Scientist: The target is a Fido domain-containing protein from Candidatus Paceibacterota.

Target sequence: MSGLIFLSLEEIIVIHEKMVGVGGGSTGICDITLLHAAIERPKASFAKRALYPTIWLQAAALMQSLVKNHPFIDGNKRTAFFGSMRFLSRNGWLLTATNAAVVTFVLEVETKNLEVTEIAAWLKKNCKLTKNNHPSSPI

Starting minibinder: MEFSYEQEFALQKLYLFIVFAPPDFPDPEKYRKALRKALKEVLEELGEEGLEAYLDEKAASDSPGQKEAVRAIREFLRKIN

Co-folded model of the target and the binder:
Amino acid sequence: MSGLIFLSLEEIIVIHEKMVGVGGGSTGICDITLLHAAIERPKASFAKRALYPTIWLQAAALMQSLVKNHPFIDGNKRTAFFGSMRFLSRNGWLLTATNAAVVTFVLEVETKNLEVTEIAAWLKKNCKLTKNNHPSSPI
Amino acid sequence: MEFSYEQEFALQKLYLFIVFAPPDFPDPEKYRKALRKALKEVLEELGEEGLEAYLDEKAASDSPGQKEAVRAIREFLRKIN
């Protein structure tokens, strides 16, 4: 887990507000406790072991939690996507799927009740590294 | 005017790329390419006339957030001409 940049509560709230600003809708938070739980879930551990040990599982946990916890009045699915996209981009990964494929997939997270592992597999298949890793990088 | 979910998504993506100009984005050139790609996607979904109609409608709204989004998008369009 070390070296990863996780999103703060404040960053997610800013993403939500900007997104709702463009498309319309209410900016309110239905449940701040559920929002905080979603933001912290990627870092969760049990018995000192990470529950989401890969970036893909971490992005998937964030996405699933925002979709399913429904912490905002409006824009929960879009915030889940853009929040996960921001998390991945801060850590060097850019989604490559078409906008239509993303819209379909994010809807399926809710309608088909996708598991974190299924979401992680989709994200891994649909991302590429945005920065050149240095050739002299150890290991 | 009614916009499809795909049209709204493309516009939201463009706006977020504009306003999240990143001190922490790892590759500024890749960021600029992503921004141009996001604009291309908006134009594919709406056309130039559709984009201008969208911006006019949002500029006329009572929403400060929508007015700010219109200003940001119009400033971006001016800069790339």

Colleague: All structures and binding effects here are computed predictions, not experimental measurements.

Scientist: The first trial changes binder leucine 16 to phenylalanine. In helix 1, the leucine rests against target Lys18 and Phe82. What happens?

Colleague: Predicted affinity is much higher, and this becomes the parent sequence. The ring leaves target Lys18, keeps Phe82 and reaches Met19, Met85 and Arg86. A large aromatic side chain probably fills this mostly nonpolar patch more completely.

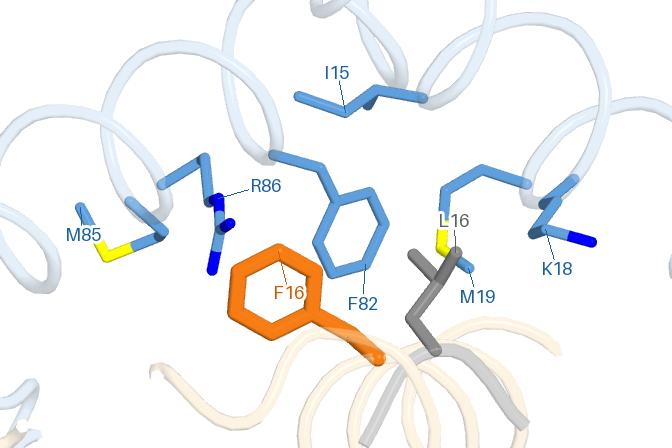
Leucine 16 to phenylalanine near target Met19, Phe82, Met85 and Arg86, with the old side chain gray, the new one orange and target residues blue. Throughout, dashed lines are the polar contacts of just the one model drawn; a bond that most other predictions lack is treated as absent in the text.

Scientist: What about binder phenylalanine 25 to methionine? This loop residue lies against target Gly92, Leu94 and Thr130.

Colleague: The two come out about level in the prediction, so Phe25 stays. Methionine retains only target Thr130, which suggests that the ring's other contacts add little.

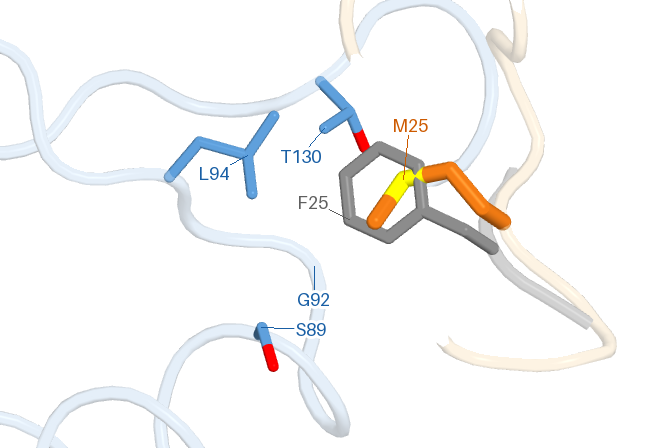
Phenylalanine 25 to methionine near target Gly92, Leu94 and Thr130.

Scientist: Binder Phe16 touches target Met19, Phe82, Met85 and Arg86. How does phenylalanine 16 to arginine fare?

Colleague: It comes out far behind in the prediction and is dropped. No reliable bound arrangement emerges, so its contacts are uncertain. A positive charge is plausibly unwelcome among nonpolar side chains and beside target Arg86.

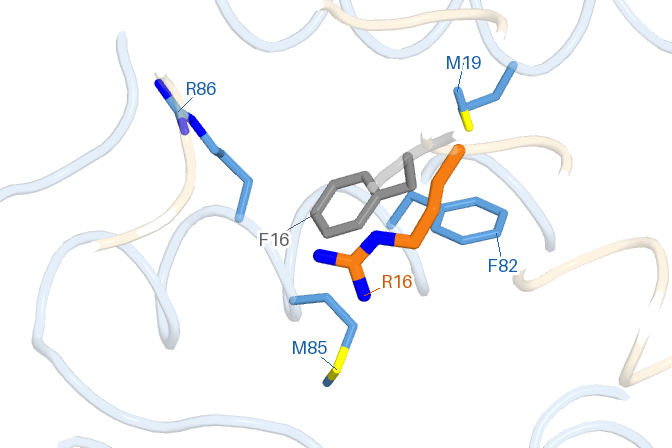
Phenylalanine 16 to arginine, overlaid on the parent sequence's pose, with target Met19, Phe82, Met85 and Arg86.

Scientist: And binder alanine 10 to phenylalanine? In helix 1, the alanine only grazes target Asn99.

Colleague: Predicted affinity is much lower, so Ala10 remains. The ring lies against target Asn99, but binder Glu6 loses its backbone hydrogen bond to that residue and its contact with target Val103. Binder Tyr5 also leaves target Leu107. The bulk may push this end of the helix away, despite a new hydrogen bond from binder Glu41 to target Asn99.

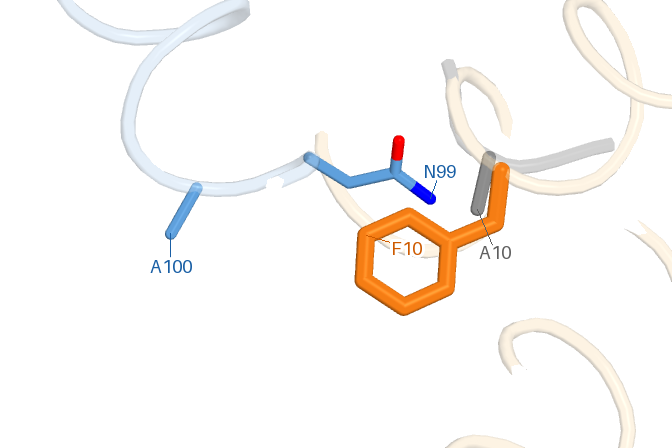
Alanine 10 to phenylalanine beside target Asn99 and Ala100.

Scientist: What does binder phenylalanine 16 to valine do, replacing the ring that meets target Met19, Phe82, Met85 and Arg86?

Colleague: That variant falls far behind in the prediction, and Phe16 is kept. Its placement on the target is too uncertain to describe. Valine is nonpolar, but probably too short for this patch, and its branching near the backbone suits helices poorly.

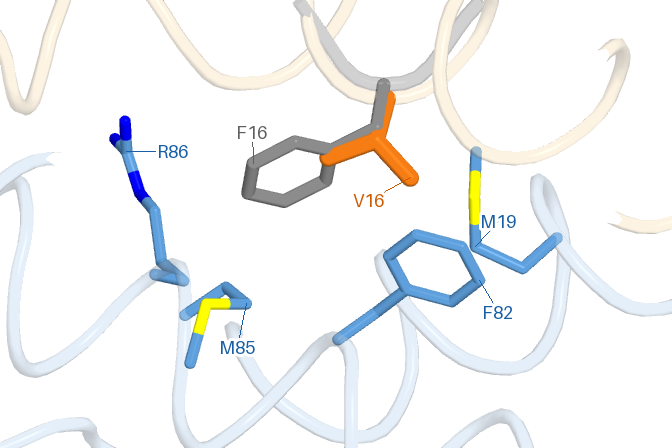
Phenylalanine 16 to valine, overlaid on the parent sequence's pose, with target Met19, Phe82, Met85 and Arg86.

Scientist: How about binder alanine 10 to glutamine, at that light contact with target Asn99?

Colleague: Predicted affinity is far lower, and alanine stays. Glutamine touches target Asn99, while binder Tyr5 and Glu6 lose the same contacts as with phenylalanine. Similar losses from polar and aromatic replacements point to size as the problem.

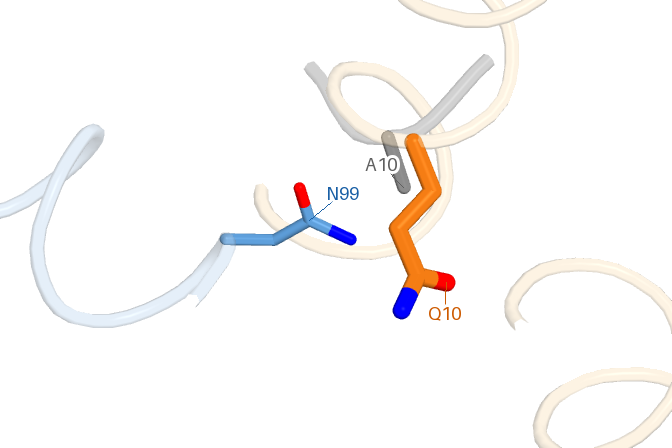
Alanine 10 to glutamine beside target Asn99.

Scientist: In helix 1, binder Gln12 hydrogen-bonds to the backbone of target Met19 and touches Val22 and Phe82. What comes of glutamine 12 to glycine?

Colleague: It comes out ahead in the prediction and joins Phe16 in the parent sequence. Glycine hardly reaches those residues, and binder Lys13 loses a hydrogen bond to target Asn99. However, binder Glu8 gains a salt bridge with target Arg78, and binder Ala10 a backbone hydrogen bond to target Asn99. Removing the side chain may let the helix settle better, outweighing glycine's usual cost to helix stability.

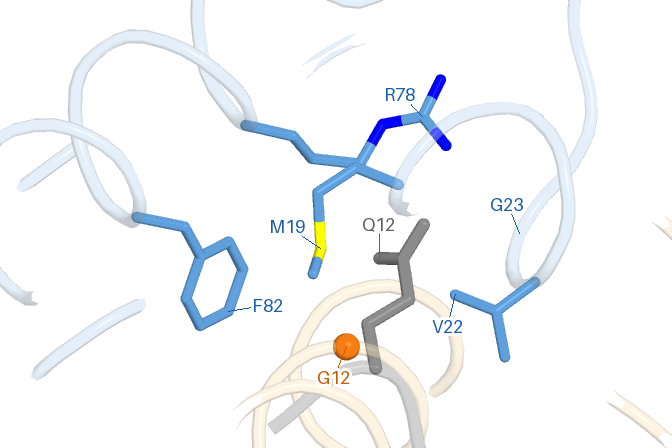
Glutamine 12 to glycine near target Met19, Val22, Arg78 and Phe82.

Scientist: What about binder tyrosine 5 to phenylalanine? The tyrosine, early in helix 1, leans on target Leu107.

Colleague: Predicted affinity is about the same, so Tyr5 stays. Phenylalanine touches target Lys77 and Val103 as well as Leu107, but the added contacts bring no evident benefit.

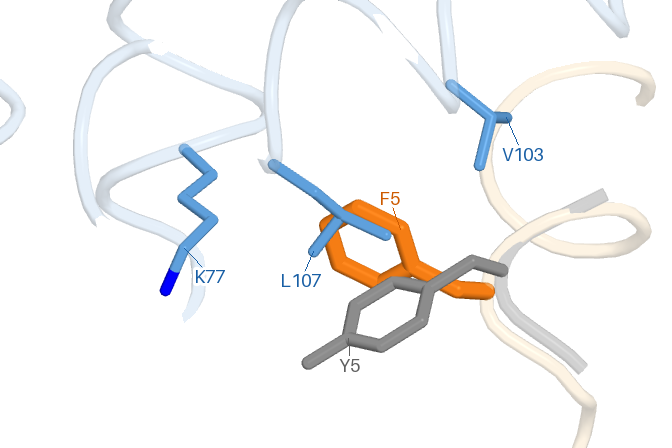
Tyrosine 5 to phenylalanine near target Lys77, Val103 and Leu107.

Scientist: At the other end of helix 1, binder Pro23 has no lasting contact with the target. How does proline 23 to glutamate do?

Colleague: Predicted affinity is higher, and Glu23 enters the parent sequence. It forms a salt bridge with target Arg86, while neighbouring binder Asp24 gains contact with target Arg86 and a hydrogen bond to Ser89. The complementary charge probably helps, and removing proline's backbone constraint may too.

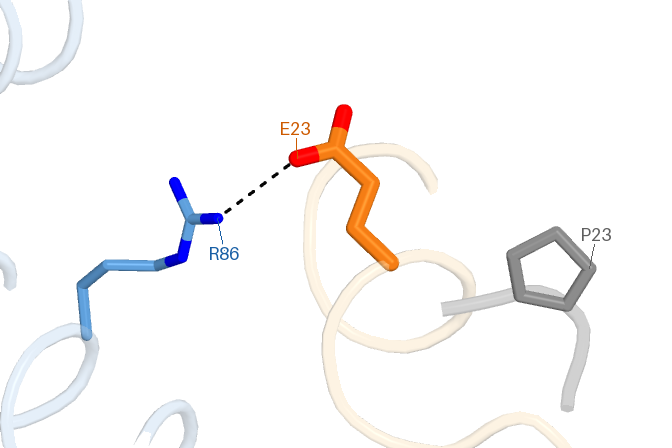
Proline 23 to glutamate beside target Arg86, with the old binder overlaid on the new pose.

Scientist: And binder glutamate 6 to leucine? This helix 1 glutamate has a backbone hydrogen bond to target Asn99 and touches Val103.

Colleague: The mutation comes out behind in the prediction and is set aside. Leucine rests against target Asn99 and Ala100, without the hydrogen bond or the Val103 contact. The new packing apparently does not make up for them.

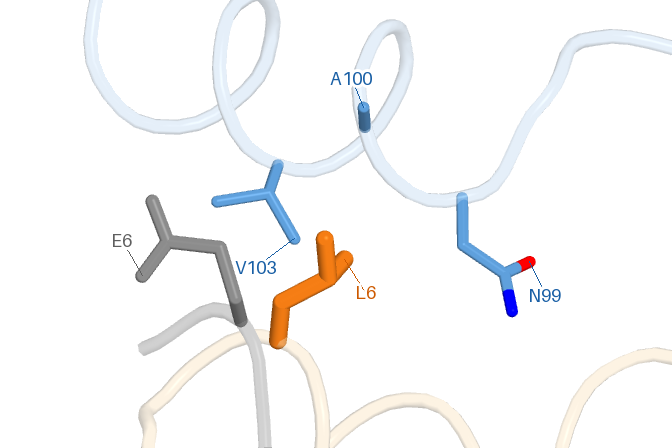
Glutamate 6 to leucine near target Asn99, Ala100 and Val103.

Scientist: Binder Tyr5 still touches target Leu107. What does tyrosine 5 to phenylalanine do with binder Glu23 present?

Colleague: It comes out roughly even in the prediction, and tyrosine remains. The ring again meets target Lys77, Val103 and Leu107, while binder Phe17 loses contact with target Met85. The hydroxyl seems unimportant in either background.

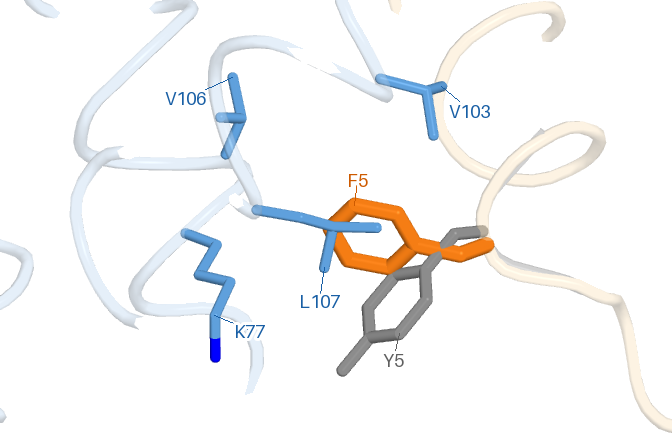
Tyrosine 5 to phenylalanine near target Lys77, Val103, Val106 and Leu107.

Scientist: Binder Phe16 now sits against target Phe82, Met85 and Arg86. What about phenylalanine 16 to leucine, the starting residue?

Colleague: Predicted affinity is much lower, so the parent sequence keeps Phe16. Leucine reaches target Met19 and Phe82 but misses Met85 and Arg86, and binder Lys13, Phe17 and Phe20 lose contacts too. Together with the valine and arginine results, this suggests a need for both bulk and nonpolar character.

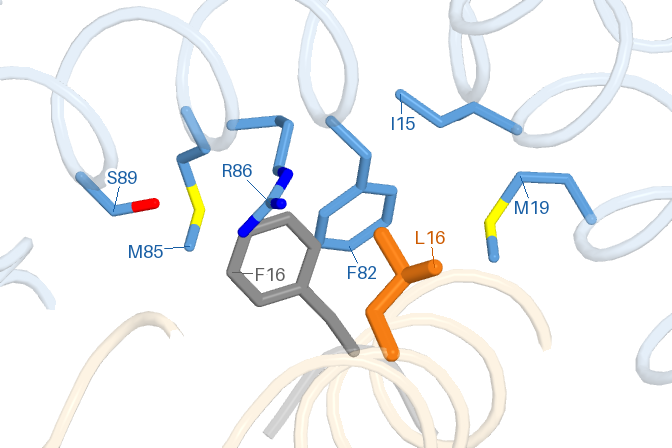
Phenylalanine 16 to leucine near target Met19, Phe82, Met85 and Arg86.

Scientist: In helix 1, binder Glu8 lies against target Arg78 and forms a salt bridge with it. How does glutamate 8 to glutamine fare?

Colleague: Predicted affinity is essentially unchanged, and Glu8 stays. Glutamine still lies against target Arg78 and hydrogen-bonds to it, so a neutral polar partner appears sufficient.

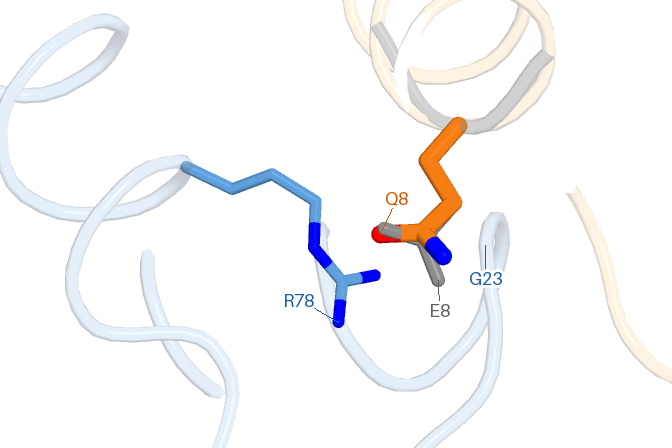
Glutamate 8 to glutamine near target Gly23 and Arg78.

Scientist: What about binder glutamine 66 to histidine, in helix 4, where the glutamine touches target Gly21?

Colleague: Neither comes out clearly ahead in the prediction, so Gln66 remains. Histidine keeps that contact. Binder Phe3 and Glu8 gain contacts around target Gly23 and Gly24, while binder Asp24 loses packing against target Arg86. These shifts may cancel or simply matter little.

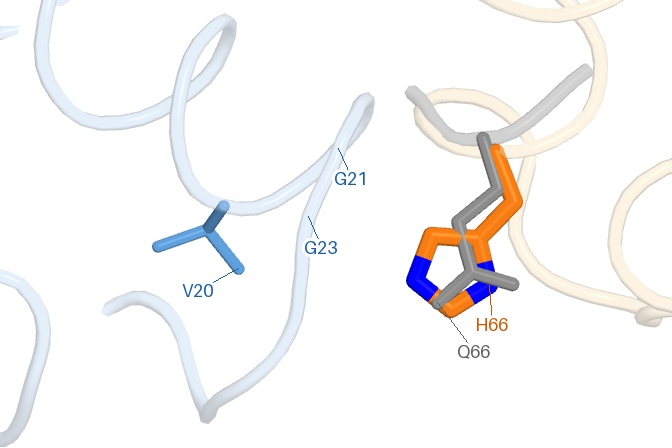
Glutamine 66 to histidine near target Val20, Gly21 and Gly23.

Scientist: Binder Gly12 just brushes target Met19, Val22 and Phe82. What happens with glycine 12 to glutamine?

Colleague: It comes out far behind in the prediction, and glycine is retained. Glutamine recovers its hydrogen bond to the target's Met19 backbone and its packing with Val22 and Phe82. But binder Glu8 loses target Arg78 altogether, and binder Phe9 loses target Lys77. Good local contacts seem to come at the expense of the helix's overall fit.

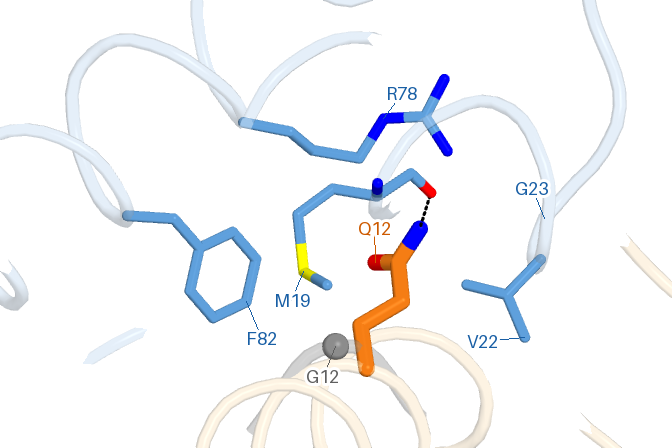
Glycine 12 to glutamine near target Met19, Val22, Arg78 and Phe82.

Scientist: And binder tyrosine 15 to tryptophan? This helix 1 tyrosine rests on target Lys18 and Val22.

Colleague: Predicted affinity is far lower, so Tyr15 stays. Tryptophan keeps only target Val22. Binder Val19 also loses target Lys18, and binder Asp24 and Phe25 lose packing against target Arg86 and Ser89, respectively. The larger ring may unseat this stretch of the binder.

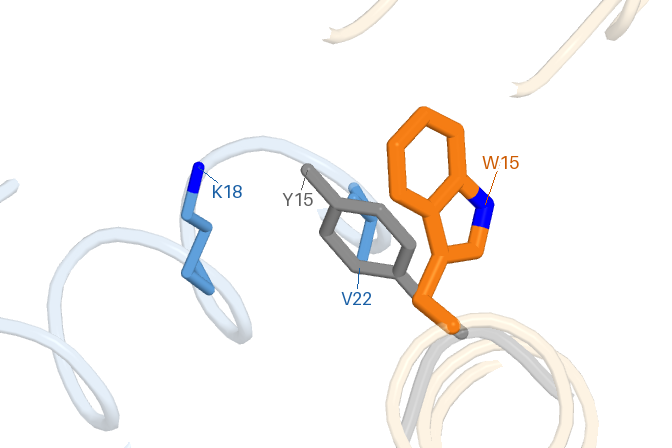
Tyrosine 15 to tryptophan beside target Lys18 and Val22.

Scientist: Which design is best overall?

Colleague: The one combining leucine 16 to phenylalanine, glutamine 12 to glycine and proline 23 to glutamate. It comes out far ahead of the starting design in the prediction, with a confidently modelled interface.

Final sequence: MEFSYEQEFALGKLYFFIVFAPEDFPDPEKYRKALRKALKEVLEELGEEGLEAYLDEKAASDSPGQKEAVRAIREFLRKIN

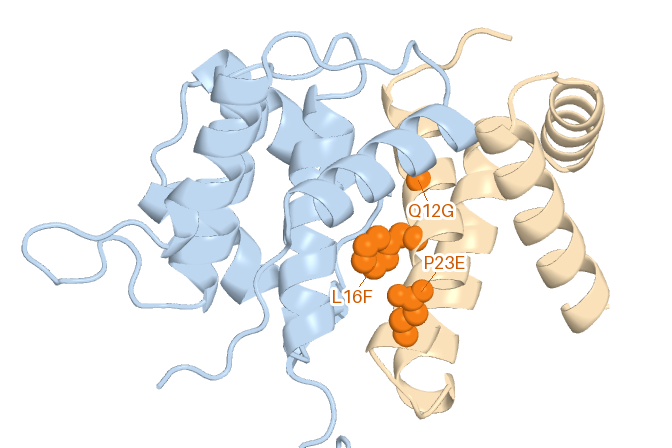
The final complex, with the target pale blue, the binder pale orange and side chains that differ from the start as orange spheres.

Scientist: What does this target want from a binder?

Colleague: The predictions favor a closely seated helix 1, with binder Phe16 against target Phe82, Met85 and Arg86. Binder Phe9 also makes broad contact around target Phe81, Phe82 and Val103, though no trial tests it. Small residues are favored where the helix runs close to the target, namely binder Ala10 and Gly12. Binder Glu6 suits target Asn99 and Val103, and binder Tyr15 suits target Lys18 and Val22.

The predictions also favor polar partners for the target's arginines: binder Glu23 for Arg86, and glutamate or glutamine at binder position 8 for Arg78. Binder positions 5, 25 and 66 tolerate the replacements tried. To preserve predicted affinity, avoid smaller or positively charged residues at binder position 16, added bulk at 10 and 12, leucine at 6 and tryptophan at 15.